# Substitutions at an antibody interface with a DUF2288 protein

The surface this antibody Fv covers on its target, a DUF2288 domain-containing protein from Myxococcota, centers on the end of a helix carrying small alanines and charged arginines. Beside it lie a lysine-bearing loop, another helix and an exposed proline and phenylalanine.

Target: MRETLLASMGPIEFSDIRAHLARGAVILVDPSLDLLEVGEAVARDDKARVGTWIEKGLIGKPTLEQIEAWSKIEGPAWTSLVVQPFVLIREGVTSNEPS

Starting Fv: VH: QVQLQESGAELVRPGASVKLSCKASGYTFNDPFMNWVKQRPGQGLEWIGNINLFLNTINYNQKFKDKATLTVDKSSNTAYIQLSSPTSEDSAVYYCTRYDDDIPYWGQGTTLTVSA VL: DIQLTQSPALMSASPGEKVTMTCSASSSAYVIYWYQQKPRSSPKPWIYLTSKLASGVPARFSGSGSGTSYSLTISSMEAEDAATYYCQQALNGLWTFGGGTKLELK

A model of the two together, with the target as the first chain:
Amino acid sequence: MRETLLASMGPIEFSDIRAHLARGAVILVDPSLDLLEVGEAVARDDKARVGTWIEKGLIGKPTLEQIEAWSKIEGPAWTSLVVQPFVLIREGVTSNEPS
Amino acid sequence: QVQLQESGAELVRPGASVKLSCKASGYTFNDPFMNWVKQRPGQGLEWIGNINLFLNTINYNQKFKDKATLTVDKSSNTAYIQLSSPTSEDSAVYYCTRYDDDIPYWGQGTTLTVSA
Amino acid sequence: DIQLTQSPALMSASPGEKVTMTCSASSSAYVIYWYQQKPRSSPKPWIYLTSKLASGVPARFSGSGSGTSYSLTISSMEAEDAATYYCQQALNGLWTFGGGTKLELK
Repeated sequence: MRETLLASMGPIEFSDIRAHLARGAVILVDPSLDLLEVGEAVARDDKARVGTWIEKGLIGKPTLEQIEAWSKIEGPAWTSLVVQPFVLIREGVTSNEPS
Repeated sequence: QVQLQESGAELVRPGASVKLSCKASGYTFNDPFMNWVKQRPGQGLEWIGNINLFLNTINYNQKFKDKATLTVDKSSNTAYIQLSSPTSEDSAVYYCTRYDDDIPYWGQGTTLTVSA
Repeated sequence: DIQLTQSPALMSASPGEKVTMTCSASSSAYVIYWYQQKPRSSPKPWIYLTSKLASGVPARFSGSGSGTSYSLTISSMEAEDAATYYCQQALNGLWTFGGGTKLELK
């Protein structure tokens, strides 16, 4: 599982995020969280951990204001992680951060 | 490719609750939602809402929040829409639809007729 | 809520004419979908991600736009193109449809 998730991790630009937003698939992950750790919890259907992060505002849908701000940024300014059927998005480009 | 098998046409009396179904097969993992759309004869398309097939979370169009109840049975991969207290205004074709890759696929529609 | 307004509601075109119809959004939509619908049929995906043609859609169709202004264009009208066209946005999985443009063969 962790290897498969890590293989899907990479930089993404707004033009690609738009498609995932249109499918309702985007989960915005706070920069304070480890993207792989969140991805593993989602993949395992760990409702308690995911629910706690939602209640704390650490994961959720991006706001319209955030999306508008993203639309003005060119190039790959985000990191994506695919956890079918979702795409987790964290601001900033990451090169293989340890968890 | 996703395939959507919808329940058949319904004729109901006013006030009799009705529940329409949409069974998905050929499932893809890139779309978490089943969407429901209403179309009255000669009218445009209205989004009713969607249900997340993995989390059972629901988004409603506010117009339909007191009319429609969306549910899912994960074991049969079947989504449902229940219409409360139907009136003639609820007579329409009801579509289920969901993405397969970046393209929304639509069922053939279920015609609901609410008799006078 | 992003509202979509399609213009015109009704139009006619002769074979060979260029057809353009518009979809205006109340705020930035970022991605627009288009559907073709003929009588007694479900809507068919026609254009997705603003500008990409769905499978089987003739190359005479194109989609364009950004921000709040989007369009569907037919470079040369054919009889089979007579239909109603709907635009749709789906930001964060929340759908809105335009009111439709009915295109008739003149």

H: and L: mark the binder's heavy and light chains, and unprefixed residues belong to the target. Numbering is sequential along each chain. Each variant is compared with the parent sequence, meaning the best design so far. All structures are computed predictions, and all outcomes come from evaluating their interfaces, not from measurement.

## 1. L:p.Ala90Leu

With L:p.Ala90Leu in CDR-L3, predicted affinity falls sharply. L:Ala90 rests against Ala22 on the central helix, whereas the leucine variant has no reliable placement on the target. Two methyl groups can meet at very close range, so there is probably no room for a branched side chain.

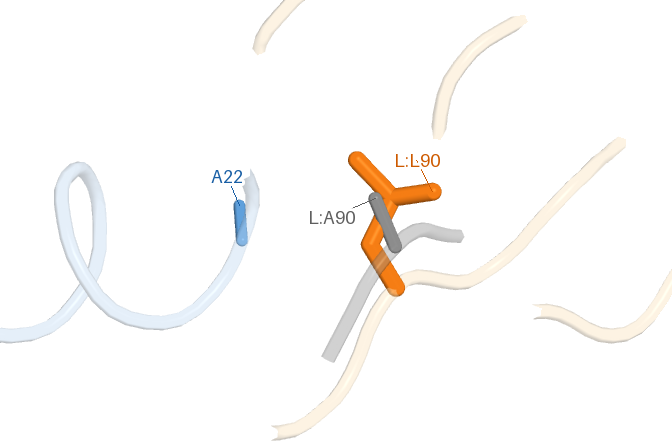
L:p.Ala90Leu beside Ala22, with the old side chain gray, the new one orange and the target blue. Here and below, any dashes link polar atoms that lie close in one sampled model; the description keeps to bonds found in a majority of the models.

## 2. L:p.Leu49Val

The CDR-L2 substitution L:p.Leu49Val makes the Fv far less likely to bind, by the model. The leucine covers Ala19, and with valine no convincing complex emerges. Valine is also hydrophobic, but it is shorter and branches nearer the backbone, so it may fail to reach the small alanine.

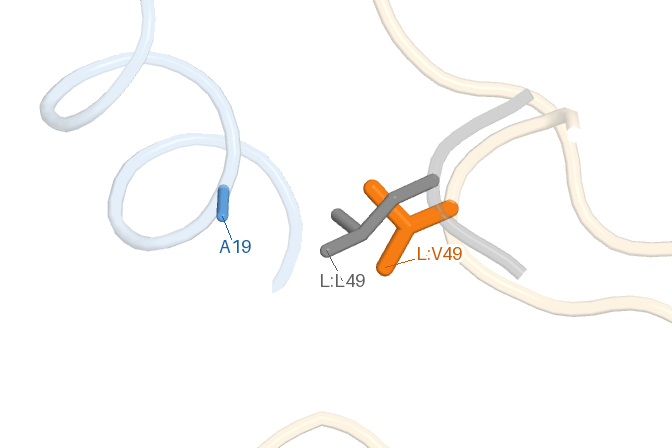
L:p.Leu49Val shown with Ala19.

## 3. L:p.Tyr33Trp

L:p.Tyr33Trp, in CDR-L1, underperforms badly in silico. The tyrosine lies against Ala22, sharing it with L:Ala90, while the tryptophan variant's position is uncertain. The wider indole ring plausibly crowds this spot.

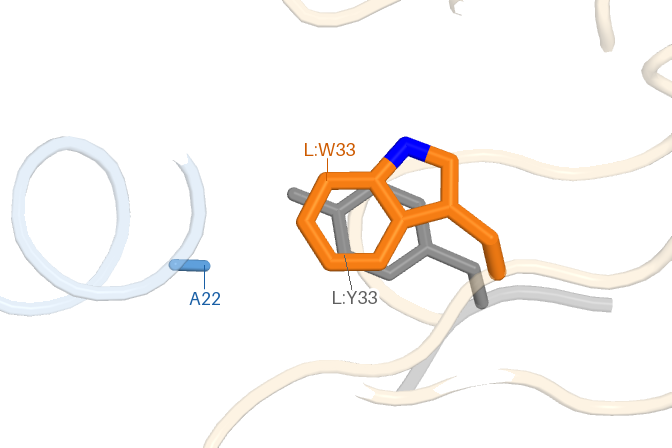
L:p.Tyr33Trp shown with Ala22.

## 4. L:p.Asn92Lys

In CDR-L3, L:p.Asn92Lys is computed to be strongly unfavorable. The asparagine pairs its backbone with that of Leu21, hydrogen-bonds to the Pro62 backbone and leans on Lys61. With lysine, the model cannot settle on a complex. A positive charge near Lys61 is one possible cause.

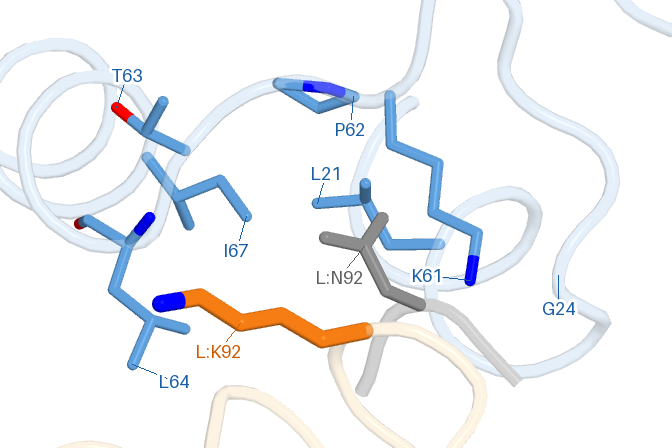
L:p.Asn92Lys laid onto the parent's pose, near Leu21, Lys61, Pro62 and Leu64.

## 5. H:p.Leu55Phe

Predicted affinity rises with H:p.Leu55Phe in CDR-H2. The leucine touches Phe86, but the phenylalanine lies across Ile54, Gly60 and Lys61, and neighboring H:Phe54 gains contact with Ile27 and Val50. A flat ring suits the exposed backbone of a glycine and the aliphatic stem of a lysine, and the loop appears to settle into a broader hydrophobic patch. This variant becomes the parent sequence.

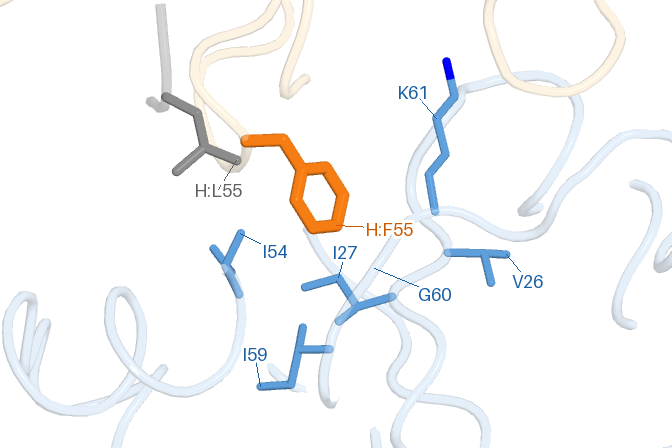
H:p.Leu55Phe with the old binder laid onto the new pose, near Ile27, Ile54, Gly60 and Lys61.

## 6. H:p.Tyr99Trp

H:p.Tyr99Trp in CDR-H3 leaves predicted affinity essentially unchanged. Tyrosine hydrogen-bonds to the Ala22 backbone and lies against Arg23. Tryptophan gives up that bond but packs against both residues, so extra surface may offset the loss. The parent's backbone hydrogen bond between L:Gly93 and Leu21 also disappears. Tyrosine stays.

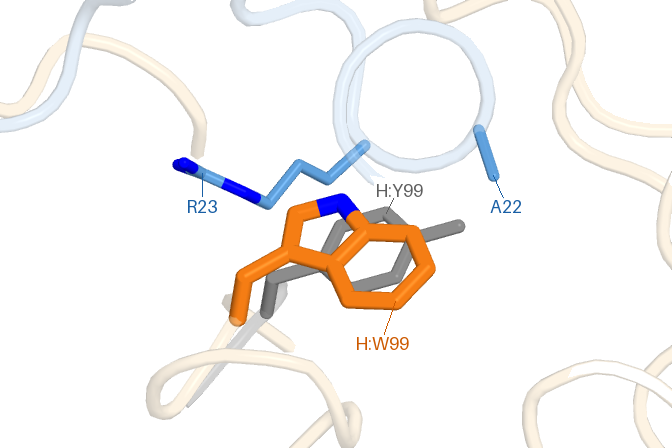
H:p.Tyr99Trp shown with Ala22 and Arg23.

## 7. H:p.Phe33Tyr

Adding a hydroxyl in CDR-H1 through H:p.Phe33Tyr is computed to be unfavorable. Either ring sits on Gly24, in the loop just past the central helix. L:Val31 gains contact with Ala22, and L:Gly93 loses its bond to Leu21, though variant 6 tolerates that loss. The hydroxyl finds no target partner and may simply lengthen an already bulky residue.

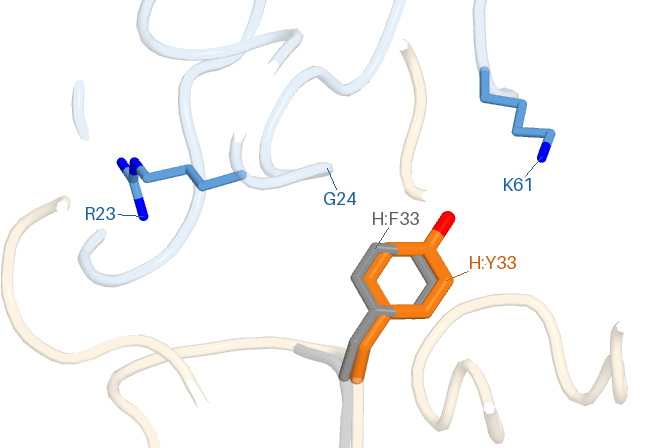
H:p.Phe33Tyr shown with Arg23, Gly24 and Lys61.

## 8. H:p.Phe29Met

With H:p.Phe29Met, also in CDR-H1, the Fv is about as likely to bind as before, by the model. The phenylalanine has no consistent target contact, and methionine only grazes Pro85. This position usually supports the antibody's own loop, which may explain the indifference. The parent sequence is kept.

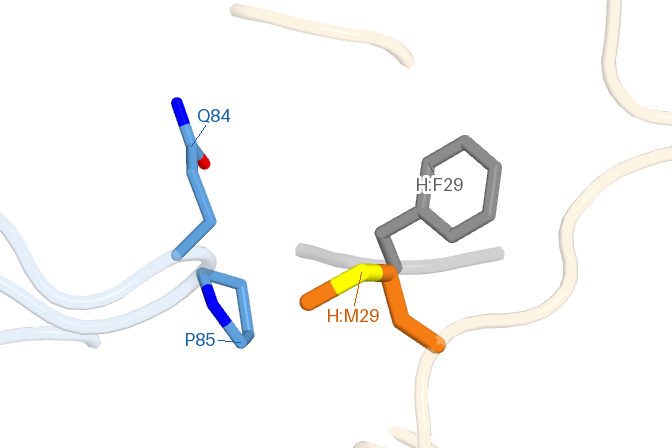
H:p.Phe29Met shown with Gln84 and Pro85.

## 9. L:p.Asn92Arg

The CDR-L3 variant L:p.Asn92Arg underperforms in silico. Arginine keeps the hydrogen bonds to the Leu21 and Pro62 backbones, adds one from its own backbone to Lys61, and reaches Leu64 and Ile67. Elsewhere, L:Val31 picks up Ala22 and L:Gly93 lets go of Leu21. These contacts do not explain the decline, but together with variant 4 it suggests that a long, positive side chain is unwelcome near Lys61.

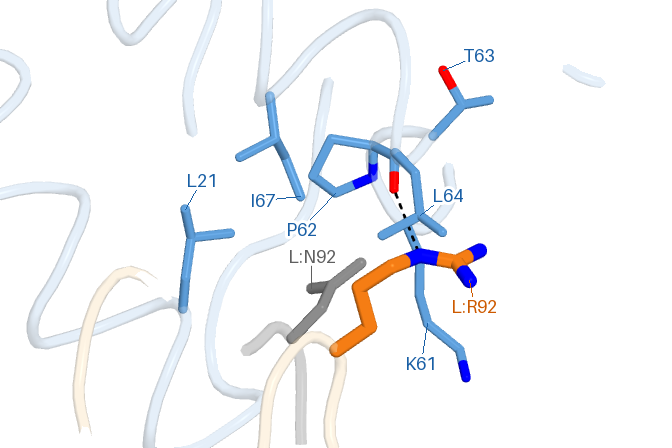
L:p.Asn92Arg among Leu21, Lys61, Pro62, Leu64 and Ile67.

## 10. L:p.Gly93Ala

One residue further along CDR-L3, L:p.Gly93Ala lowers predicted affinity. Glycine bonds backbone to backbone with Leu21, whereas alanine merely brushes Leu21 and Gly24. L:Leu91 gains Leu21, but CDR-H2 shifts: H:Phe54 leaves Ile27, Val42 and Val50 for Pro85, and H:Phe55 meets Phe86. The added methyl may nudge the whole Fv, undoing hydrophobic packing on the other chain.

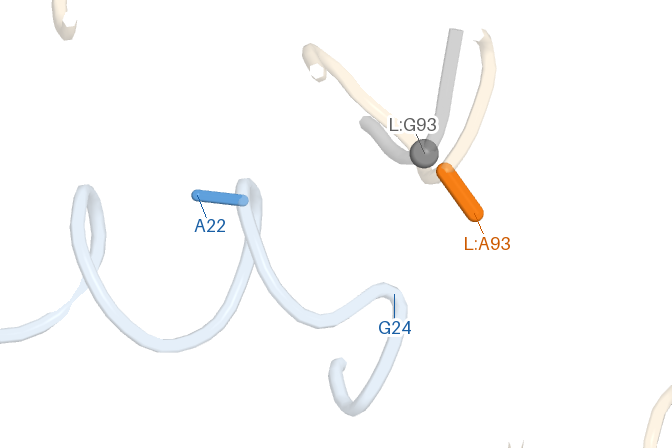
L:p.Gly93Ala shown with Ala22 and Gly24.

## 11. L:p.Leu91Ser

Predicted affinity drops steeply with L:p.Leu91Ser in CDR-L3. The leucine nestles against Leu64 and Ile67 on the flanking helix, and the serine variant yields no trustworthy arrangement. A small polar residue cannot cover those greasy side chains, so the leucine probably acts as an anchor.

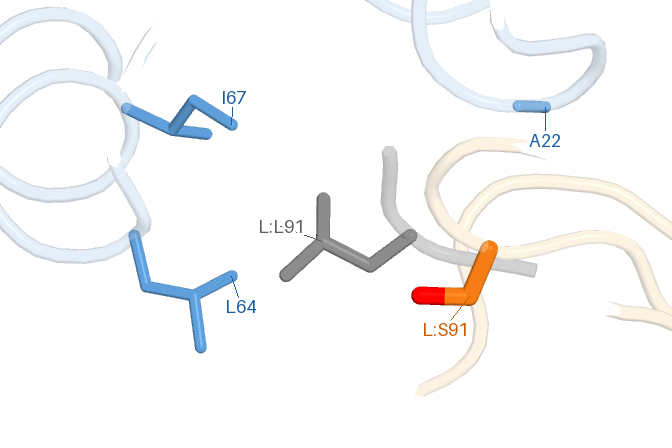
L:p.Leu91Ser shown with Ala22, Leu64 and Ile67.

## 12. L:p.Asn92Ile

L:p.Asn92Ile in CDR-L3 performs on a par with the parent sequence in silico. Isoleucine keeps the backbone pairing with Leu21 and trades the Pro62 hydrogen bond for packing against Leu64. The position seems to accept compact, uncharged residues, whether polar or not. Asparagine is retained.

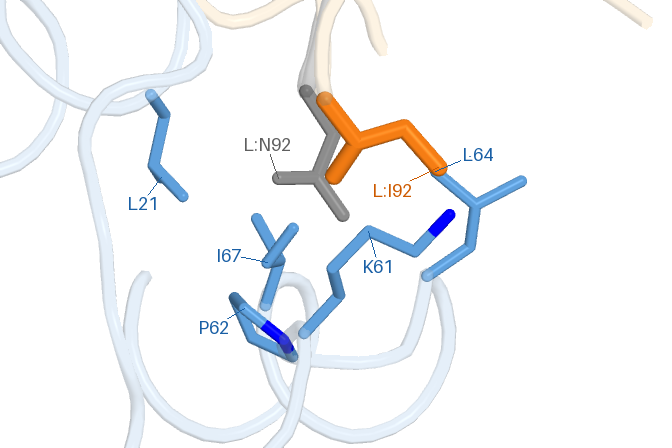
L:p.Asn92Ile among Leu21, Lys61, Pro62 and Leu64.

## 13. H:p.Asn52Asp

The CDR-H2 substitution H:p.Asn52Asp is computed to be favorable. Asparagine hardly reaches Gly24, while aspartate forms a salt bridge with Lys61. The two side chains are almost the same shape, so the new charge is the likely source of the gain. L:Leu91 also picks up Leu21, although the L:Gly93 bond to that residue is lost. Aspartate joins H:Phe55 in the parent sequence.

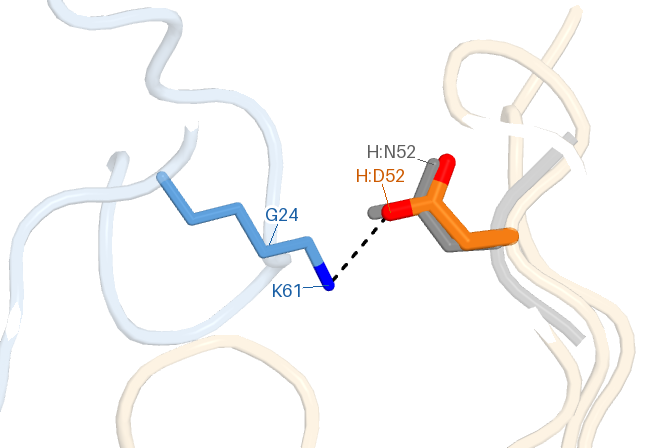
H:p.Asn52Asp shown with Gly24 and Lys61.

## 14. H:p.Asn30Val

H:p.Asn30Val in CDR-H1 is computed to be neutral. In the starting design, this position's backbone hydrogen-bonds to Arg23, but by now either asparagine or valine just skims Pro85. At the rim of the interface, polarity appears to matter little, and the substitution is not adopted.

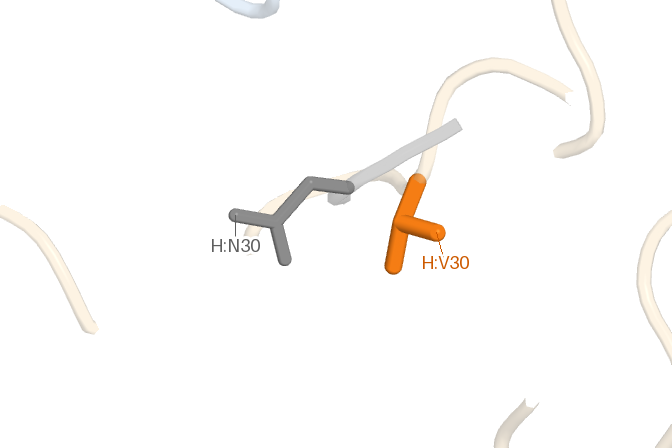
H:p.Asn30Val, with no target residue close enough to be drawn.

## 15. H:p.Phe33Asn

H:p.Phe33Asn in CDR-H1 makes the Fv more likely to bind, by the model. Ring packing on Gly24 gives way to a hydrogen bond with the Arg23 backbone. Across the interface, the L:Asn92 backbone bonds to Lys61, and L:Gly93 regains Leu21. Helix ends often expose backbone carbonyls, which a short amide can satisfy. Given the result with tyrosine, reduced bulk may matter as well as polarity. The substitution is carried forward.

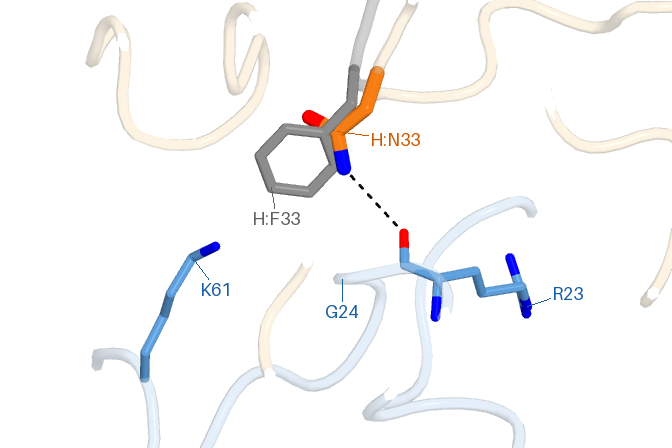
H:p.Phe33Asn shown with Arg23, Gly24 and Lys61.

## 16. H:p.Phe55Met

Back in CDR-H2, H:p.Phe55Met underperforms the new parent sequence in silico. Phenylalanine now spans Ile27, Ile54, Gly60 and Lys61. Methionine holds on to all but Ile27, and the L:Asn92 backbone bond to Lys61 disappears. A slim, flexible chain probably fills this patch less well than a rigid ring.

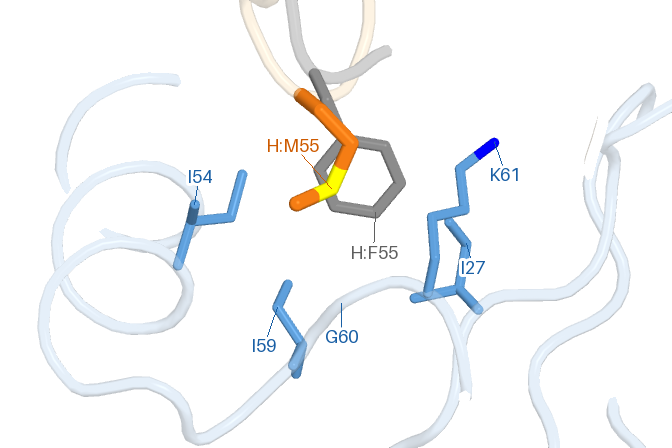
H:p.Phe55Met among Ile27, Ile54, Gly60 and Lys61.

## 17. H:p.Phe55Pro

At the same CDR-H2 position, predicted affinity falls with H:p.Phe55Pro. Of the ring's former partners, proline retains only a faint touch on Ile54. H:Leu53 takes over Pro85 and Phe86 from H:Pro32, and H:Phe54 exchanges Val42 for Ile54. Proline is short and constrains the backbone, and the reshuffled contacts apparently cannot make up for the missing ring.

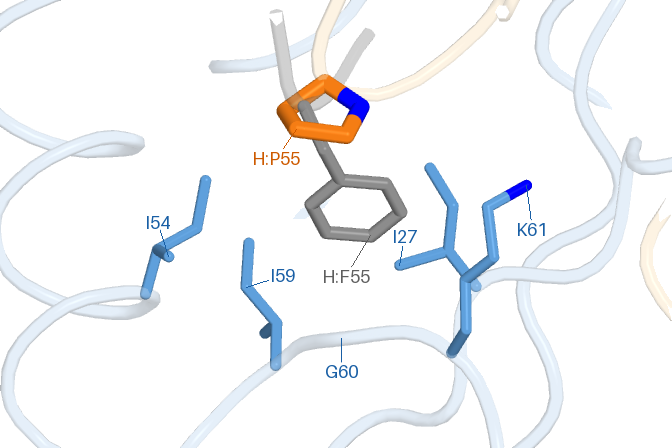
H:p.Phe55Pro among Ile27, Ile54, Gly60 and Lys61.

## 18. L:p.Val31Ile

L:p.Val31Ile in CDR-L1 has no clear effect on predicted affinity. Valine contacts Arg18 and Ala22, whereas isoleucine contacts Arg18 and Ala19. Swapping one alanine for another on the same helix looks like an even trade, and valine remains.

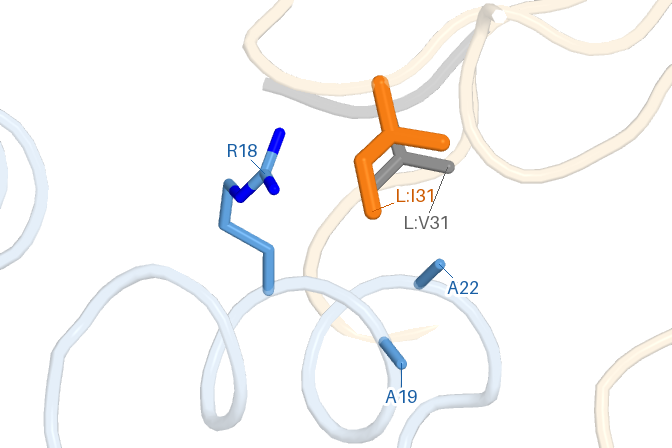
L:p.Val31Ile shown with Arg18, Ala19 and Ala22.

## The resulting design

The best design is variant 15, which carries H:p.Phe33Asn/p.Asn52Asp/p.Leu55Phe with the original light chain. It far outperforms the starting Fv in silico, and its interface is modeled with confidence.

Final Fv: VH: QVQLQESGAELVRPGASVKLSCKASGYTFNDPNMNWVKQRPGQGLEWIGNIDLFFNTINYNQKFKDKATLTVDKSSNTAYIQLSSPTSEDSAVYYCTRYDDDIPYWGQGTTLTVSA VL: DIQLTQSPALMSASPGEKVTMTCSASSSAYVIYWYQQKPRSSPKPWIYLTSKLASGVPARFSGSGSGTSYSLTISSMEAEDAATYYCQQALNGLWTFGGGTKLELK

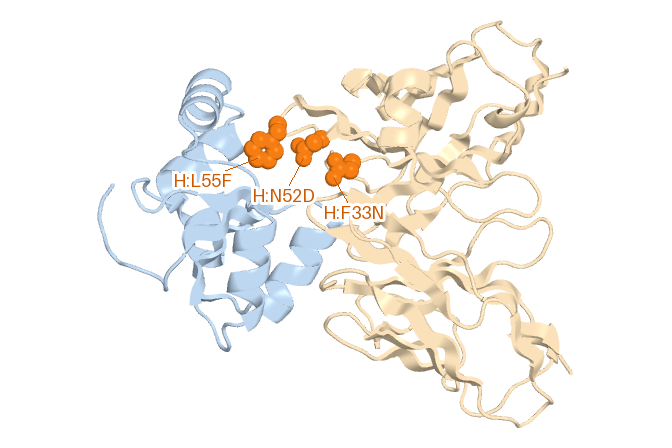
The final complex, with the target pale blue, the binder pale orange and the substituted side chains as orange spheres.

## What the target wants from a binder

On the central helix, the predictions favor a closely sized fit: small L:Ala90 and aromatic L:Tyr33 against Ala22, and L:Leu49 reaching Ala19. L:Leu91 supplies hydrophobic cover for Leu21, Leu64 and Ile67, while L:Asn92 and L:Gly93 bond to the Leu21 backbone. L:Tyr30 spans Phe14, Arg18, Ile67 and Ser71 and hydrogen-bonds to Glu68, though no variant tests it.

On the heavy chain, they favor an aromatic ring at H:55 for the patch around Ile27, Ile54 and Gly60, an acid at H:52 for Lys61, and a short hydrogen-bonding side chain at H:33 for the Arg23 backbone. H:Phe54 and H:Pro32, also untested, extend the packing to Val42, Val50, Ile59, Pro85 and Phe86. The substitutions tried at H:29, H:30, H:99 and L:31 make little difference.

The predictions argue against extra bulk at L:33, L:90, L:93 or H:33, shorter side chains at L:49 or L:91, loss of the ring at H:55, and a positive residue at L:92, next to the target's Lys61.